# Mutating an antibody Fv against a YbaB/EbfC protein

The target is a YbaB/EbfC DNA-binding family protein from Rhodococcus.

Target sequence: MSASDQRVTEIVESVRTRLGALQDCVAALGVVSGTATSPDGLVRAEVDGNGALTGLWLAEALRGHHTRDVTASILATAHEAARVAAAERARLLGELRGALG

Starting antibody Fv, numbered sequentially along each chain: VH: EVQLQESGPSLVKPSQTLSLTCSVTGDSVTRQLLSWIRKFPGNKLEYMGYIDPFGTTYYHPSLKSRISITRDTSKNQHYLQLSSVTTEDTATYYCANLGFDYWGEGTLVTVSA VL: DIVLTQSPATLSVTPGDSVSLSCRASQSISSNLHWYQQKSHESPRLLIKYADELESGIPSRFSGSGSGTDFTLSINSVETEDFGMYFCQQIIRWPVTFGGGTKLEIK

The predicted pose of the binder on its target:
């Protein structure tokens, strides 16, 4: 086996290792989600990595609240879940950029 | 009835890390979610943050580089760590539940050389 | 963050006076505002929930009103045990924030 063949083998293995790390990051990006609970504990929301609402849970205690207060709480909680998901997505994109560099 | 109690050192040196524990006792409530609040000399309250049931933290923006809130649900304890403290971190530290109808007694932490 | 501005900073009154304390939010919080009393060397005490709901065990001389950005805590006929600090708090958005407080003191 020539020194040139050994050098090619080493380059191929290095590329395979970096591709594996990149594939792991891409897979993690595909399952990003975010969850949040309102400050009063009455609303819980879940979103996917694009910020789309995928879960919403409302406590029975909300029955005594005005509908505009419930609506404001739902919107604020969903927005917070989206912020959580966006922060995780940003972290993973930072890791991806590091692996490419 | 739920009871909350803060504990930790009353004196911390500048640049050190302040570490406090909030213990929950009383009825059969085993997974109480708690917030940390502090009161400065001069009577100003600052909400510091909390950790939700999913491990997601909510921190005051001015603190987010220095604060860590964690919990041990098996011990019914919540923990606050504040790194790189200065004399401006001197305050009475409280924990409170999500409804804010139960507050601990508070613990005064003084940061001085 | 939602900023809560309380006014006045200090209110000097004689027992028996009726007073109103103001809290203004930097953006609408609907009715998601709590009021607290804190006396010297005590923990904060919840007085009013969700702008106008009197907390159990709180005297009826306390009341709250307002929605959106402007909120008022009223004390009808102040008693000597009422002197101390009063704080508002919004509970709609993270991070939770408090007003700067109003000190109610004896004239």

Every structure and every effect on binding described here comes from computer prediction, and none has been measured.

## The light-chain loops and CDR-H2

What does light-chain I91G, in CDR-L3, do to the starting design? Computed binding stays about level, so the starting design remains the running best. Light-chain Ile91 only grazes Pro39 and Asp40 in a loop of the target, and glycine retains a faint contact with the proline. Light-chain Ser30 stops packing against target Asp69, as does light-chain Tyr50 against target Asp40, at no clear net cost.

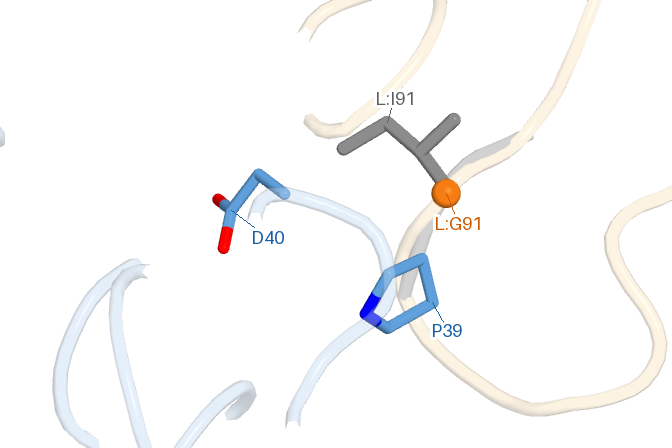
Light-chain I91G beside target Pro39 and Asp40, with the old side chain in gray, the new residue in orange and the target's residues in blue. Only one of the repeated predictions is pictured each time, with dashes for its possible hydrogen bonds; the text goes by what most predictions agree on, which may be fewer bonds.

How does light-chain S30M, in CDR-L1, fare? It is predicted to bind worse and is dropped. The serine rests against Asp69 on a target helix. With methionine, the antibody cannot be placed reliably on the target, so there are no new contacts to compare. A long nonpolar side chain may be a poor neighbour for that aspartate.

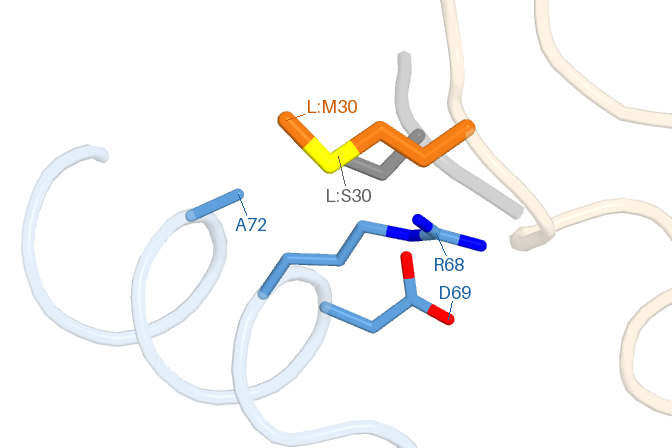
Light-chain S30M with target Arg68, Asp69 and Ala72.

What about heavy-chain F54L + light-chain W94F? The pair is expected to hurt, and neither mutation is kept. Heavy-chain Phe54, in CDR-H2, lies against target Arg44. Light-chain Trp94, in CDR-L3, touches target Pro39 and Glu80 and hydrogen-bonds to the backbone of target Thr37. The mutant's binding geometry is uncertain. Leucine lacks the flat ring that can cover an arginine, and phenylalanine lacks tryptophan's NH donor, so either change could be responsible.

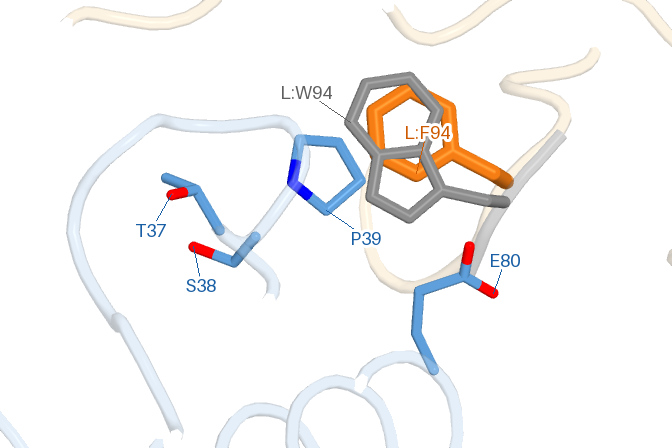
Light-chain W94F with target Thr37, Ser38, Pro39 and Glu80.

Back in CDR-L3, what follows from light-chain I91A? Computed binding goes down, and isoleucine stays. No dependable model of the complex emerges to show what becomes of the faint contacts with target Pro39 and Asp40. Lost bulk alone is an unlikely explanation, since the still smaller glycine is tolerated.

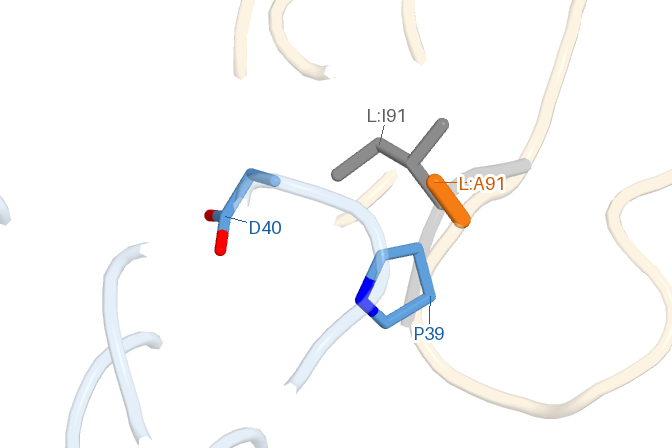
Light-chain I91A near target Pro39 and Asp40.

And light-chain I91L? It is predicted to bind better and becomes the running best. Where isoleucine only skims target Pro39 and Asp40, leucine settles against both. Heavy-chain Asp52 also gains a salt bridge to target Arg44. In exchange, light-chain Tyr50 loses its packing with target Asp40, and light-chain Ile92 and Arg93 lose theirs with target Ala76. Leucine is the same size as isoleucine but branches one carbon farther from the backbone, which suggests that shape matters more here than volume.

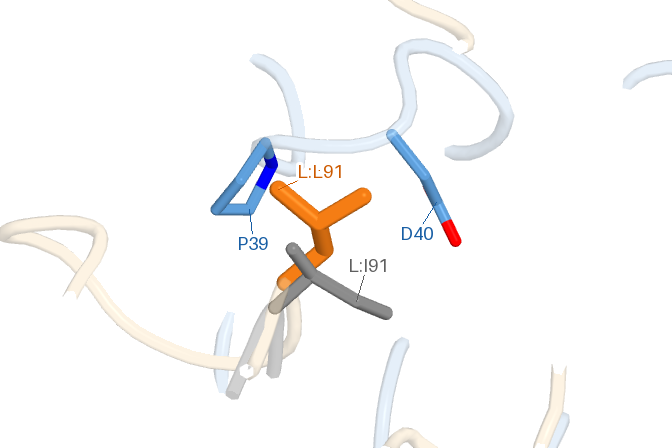
Light-chain I91L alongside target Pro39 and Asp40.

## The CDR3 loops and their neighbours

With light-chain Leu91 in place, what does heavy-chain L98S + light-chain I92L do? The predicted effect is positive, and both mutations join the running best. In CDR-H3, Leu98 only brushes target Pro39, Asp40 and Gly41, whereas the small, polar serine fits against Asp40. In CDR-L3, Leu92 keeps isoleucine's contacts with Ala72 and Ser73 of the target helix and also reaches Ala76. Such a patch of small, mostly nonpolar side chains plausibly suits leucine.

Elsewhere, heavy-chain Leu33 comes to rest on target Thr37 and Pro39. Heavy-chain Tyr50 takes over hydrogen bonding to the Thr37 backbone from heavy-chain Tyr58 and light-chain Trp94. Because the mutations arrive together, neither can take the credit alone.

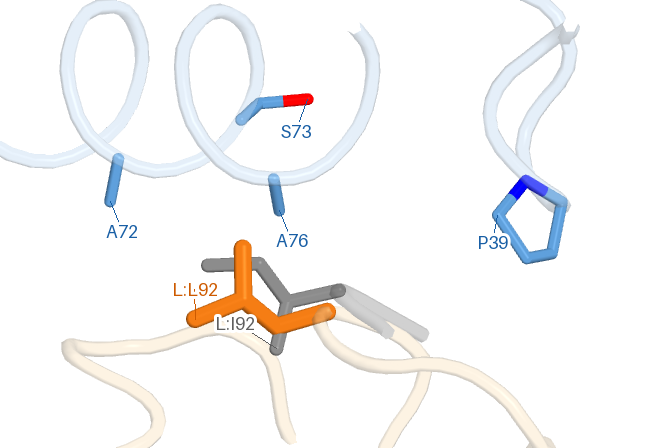
Light-chain I92L with target Pro39, Ala72, Ser73 and Ala76.

How does the design respond to heavy-chain Y58K + light-chain L92I? It is predicted to bind far worse, and the pair is discarded. In the running best, heavy-chain Tyr58 of CDR-H2 makes only glancing contact with target Glu80, while light-chain Leu92 lies along the target helix. A lysine might seem a natural partner for glutamate, but the mutant complex is too uncertain to show any such pairing. Earlier designs accommodate light-chain Ile92, which casts some suspicion on the lysine, though this trial cannot separate the two.

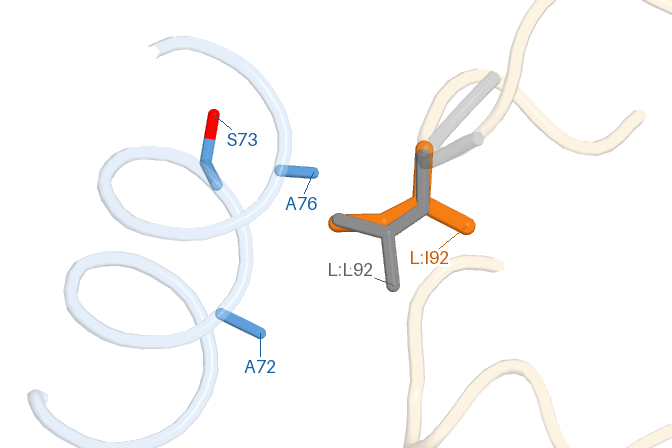
Light-chain L92I with target Ala72, Ser73 and Ala76.

What happens with light-chain L92Q on its own? Computed binding goes down sharply, so leucine is retained. Glutamine gives up target Ala72, Ser73 and Ala76 for a marginal contact with target Pro39. Light-chain Ser31 loses its backbone hydrogen bond to target Asp69, and heavy-chain Leu33 and Asp52 lose packing with target Pro39 and Thr37, respectively. Light-chain Trp94 regains its bond to the Thr37 backbone, but that does not compensate. The likely lesson is that a polar amide is ill suited to the alanine patch.

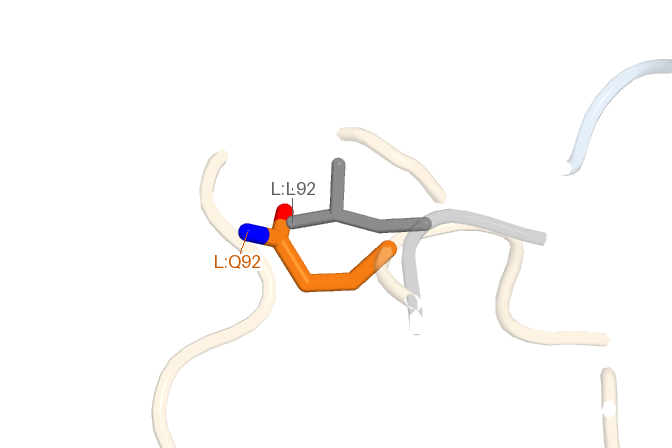
Light-chain L92Q, with the previous binder superimposed on the new pose and no target residue near enough to draw.

What is the effect of heavy-chain F100L, in CDR-H3? It is predicted to be damaging and is not adopted. Phenylalanine just reaches target Pro39, while leucine has no consistent contact with the target. Light-chain Leu91 also stops packing against target Asp40, so the ring may matter mainly as a support for neighbouring antibody residues.

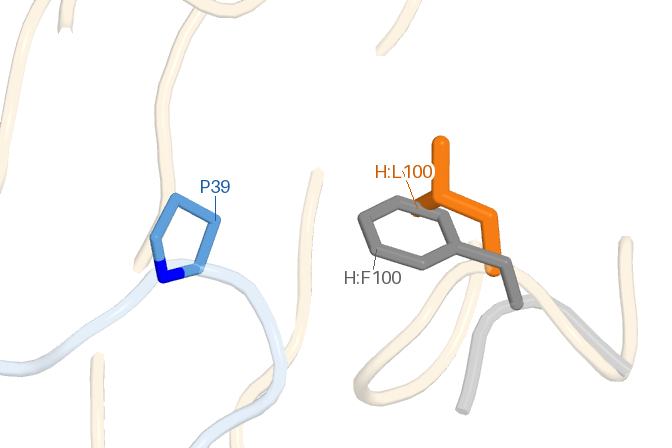
Heavy-chain F100L with target Pro39.

## Around the target's Asp40 loop

How does light-chain Y50G, in CDR-L2, turn out? The predicted effect is negative, and the running best is unchanged. Tyrosine hydrogen-bonds to target Asp40 and leans on target His65, and glycine does neither. The losses spread: light-chain Ser30 and Ser31 lose hydrogen bonds to target Asp69, and light-chain Leu91 loses its packing with target Asp40.

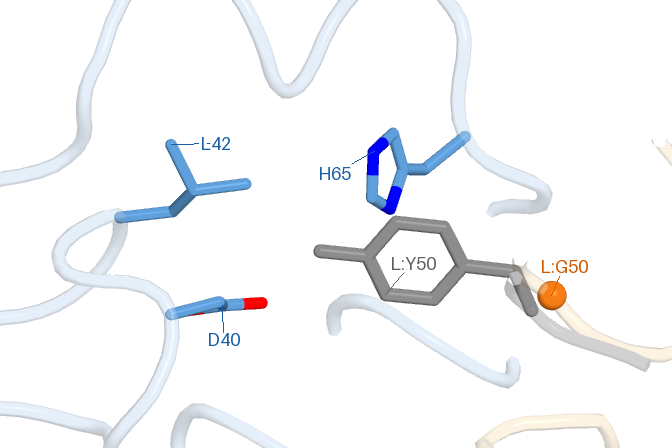
Light-chain Y50G with target Asp40, Leu42 and His65.

What if the mutation is light-chain Y50F? This too is predicted to bind worse, and tyrosine stays. The ring still meets target His65, but without the hydroxyl there is no hydrogen bond to target Asp40. Light-chain Ser31 and Leu91 suffer the same losses as in the previous trial, although heavy-chain Tyr50 picks up contact with target Pro39. Together, the two trials suggest that the ring is not enough and that the bond to the carboxylate matters.

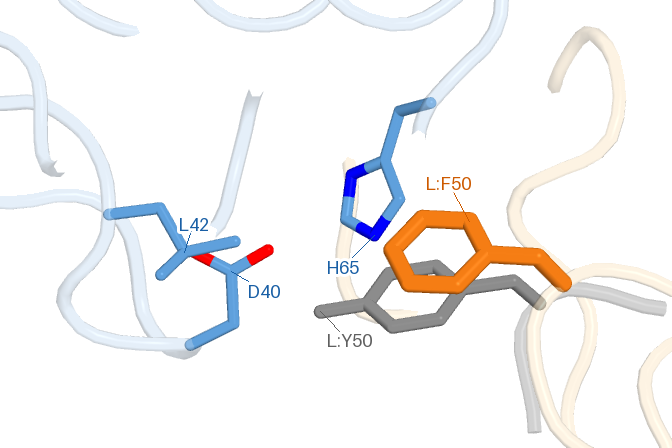
Light-chain Y50F with target Asp40, Leu42 and His65.

What comes of heavy-chain L33Q + light-chain Y50A? The combination is expected to hurt greatly and is set aside. In CDR-H1, glutamine trades leucine's packing against target Thr37 and Pro39 for a hydrogen bond to the Pro39 backbone. Light-chain Ala50 keeps neither of tyrosine's partners, target Asp40 and His65, and heavy-chain Thr56 loses a hydrogen bond to target Arg44. Since other replacements of this tyrosine are already unfavourable, the glutamine's own effect is unknown.

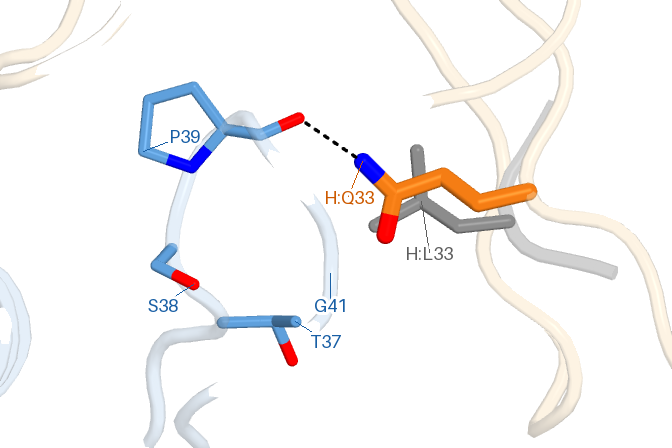
Heavy-chain L33Q with target Thr37, Ser38, Pro39 and Gly41.

Returning to CDR-H3, what does heavy-chain S98R bring? Computed binding goes down, so serine remains. Arginine sits against target Asp40 as serine does, yet no salt bridge appears despite the opposite charges. Meanwhile, light-chain Ser31 loses a hydrogen bond to target Asp69, perhaps because the larger side chain shifts the fit.

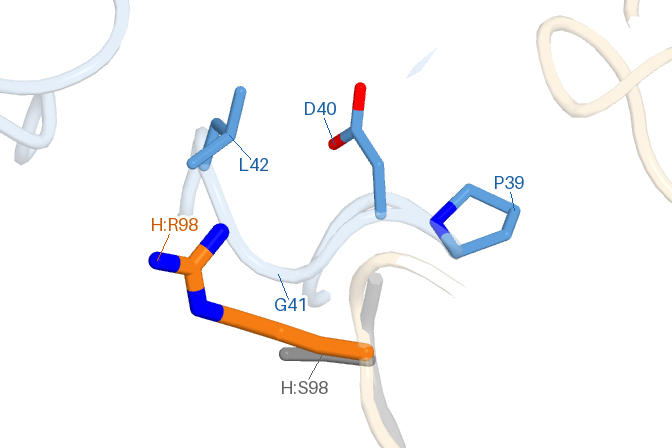
Heavy-chain S98R with target Pro39, Asp40, Gly41 and Leu42.

And how does heavy-chain S98K compare with the running best? It is also predicted to be damaging and is left behind. Lysine makes only slight contact with target Pro39, Asp40 and Gly41, much like the original leucine, and light-chain Leu92 loses its packing with target Ser73. One reading of all the residues tried here is that compactness serves this site better than positive charge.

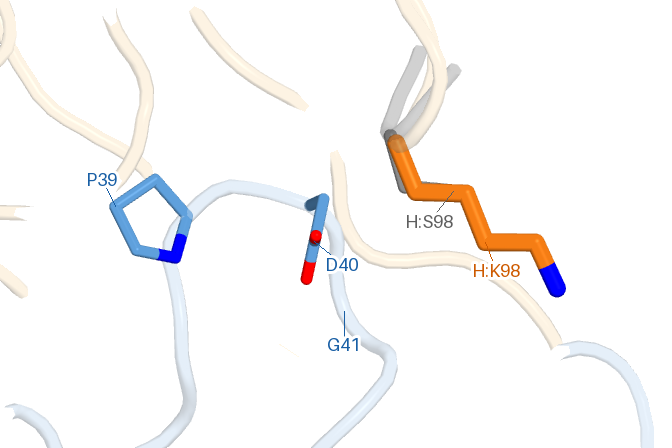
Heavy-chain S98K with target Pro39, Asp40 and Gly41.

## The CDR1 loops and CDR-L3

What does light-chain N32Y, in CDR-L1, do? It is predicted to be advantageous and enters the running best. Asparagine is only loosely in touch with target Asp40 and Asp69. Tyrosine lies against Asp69 and Ser73 of the target helix and hydrogen-bonds to the Asp69 backbone, with no contacts lost elsewhere. Those two residues are about one helical turn apart, and the larger side chain appears to span them while still offering a polar group.

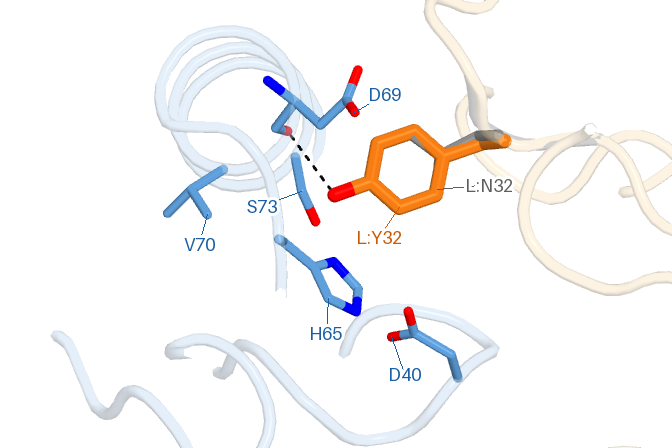
Light-chain N32Y with target Asp40, His65, Asp69, Val70 and Ser73.

Over in CDR-H1, what is the result of heavy-chain T30S? Computed binding is essentially unchanged, and the mutation is not carried forward. Neither threonine nor serine makes a lasting contact with the target, so removing a methyl group probably leaves the interface undisturbed.

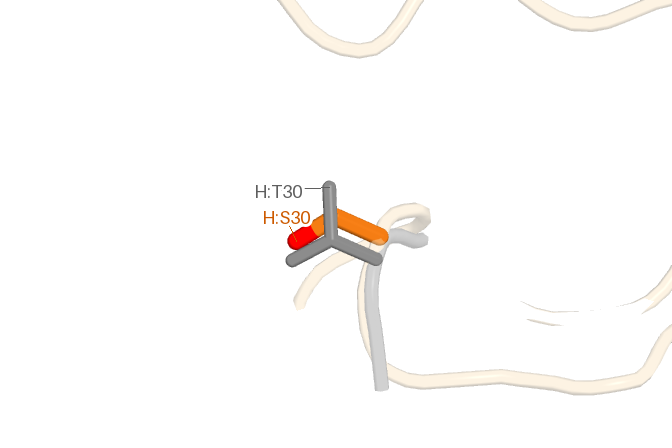
Heavy-chain T30S, with no target residue close enough to be shown.

How does light-chain R93A, in CDR-L3, fare? It is predicted to be tolerated, with no clear gain, so the running best keeps arginine. Although this arginine touches target Ala76 in the starting design, it no longer engages the target consistently, and neither does alanine. Its charge and length seem dispensable, even between two residues that lie in the interface.

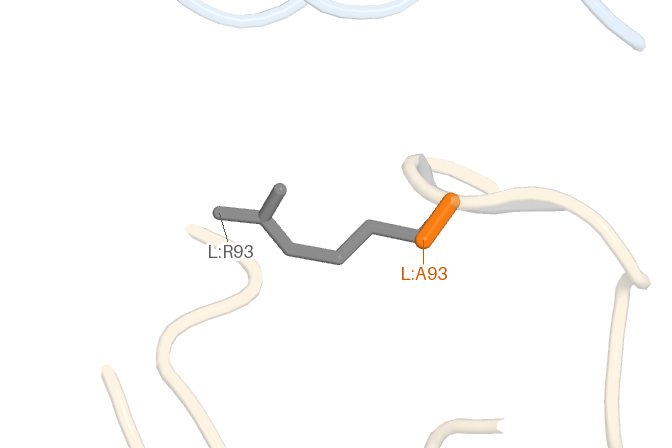
Light-chain R93A, with no target residue near enough to appear.

## The interface as a whole

The overall best design carries heavy-chain L98S and light-chain N32Y + I91L + I92L, and it is predicted to bind far better than the starting design, with a confidently modelled interface.

Its sequence: VH: EVQLQESGPSLVKPSQTLSLTCSVTGDSVTRQLLSWIRKFPGNKLEYMGYIDPFGTTYYHPSLKSRISITRDTSKNQHYLQLSSVTTEDTATYYCANSGFDYWGEGTLVTVSA VL: DIVLTQSPATLSVTPGDSVSLSCRASQSISSYLHWYQQKSHESPRLLIKYADELESGIPSRFSGSGSGTDFTLSINSVETEDFGMYFCQQLLRWPVTFGGGTKLEIK

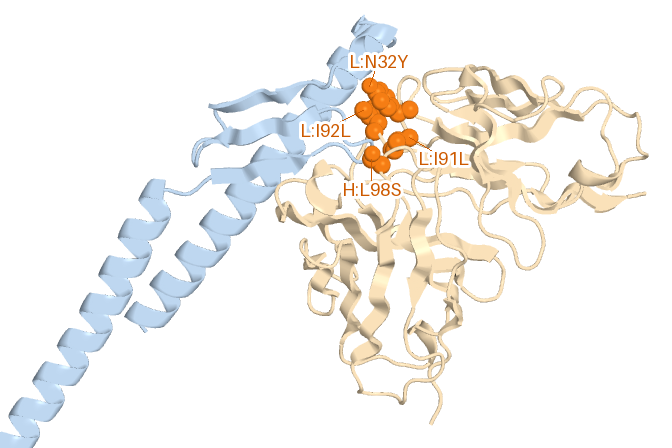
The whole final complex, with the target in pale blue, the binder in pale orange and the side chains that differ from the start as orange spheres.

The predictions favor a binder that holds both the target's Pro39–Asp40 loop and its helix from Asp69 to Glu80. At the loop, they favor leucine at light-chain position 91, a tyrosine with its hydroxyl at light-chain position 50, a compact serine at heavy-chain position 98 and a phenylalanine ring at heavy-chain position 100. Along the helix, they favor tyrosine at light-chain position 32 and a nonpolar leucine at light-chain position 92, with light-chain Ser31 hydrogen-bonding to target Asp69.

Other modelled contacts look worth preserving, though no trial tests them singly. Light-chain Trp94 bridges the loop and the helix, while heavy-chain Leu33 and light-chain Val96 give target Pro39 nonpolar partners. On the target's strands, heavy-chain Tyr50 and Asp52 hydrogen-bond to Thr37, and heavy-chain Asp52, Phe54 and Thr56 meet Arg44 with a charge, a ring and a hydrogen bond.

The predictions argue against removing the hydroxyl of light-chain Tyr50, and against methionine at light-chain position 30, alanine at 91 or glutamine at 92. They also disfavor long basic side chains at heavy-chain position 98, however inviting the target's nearby Asp40 may look.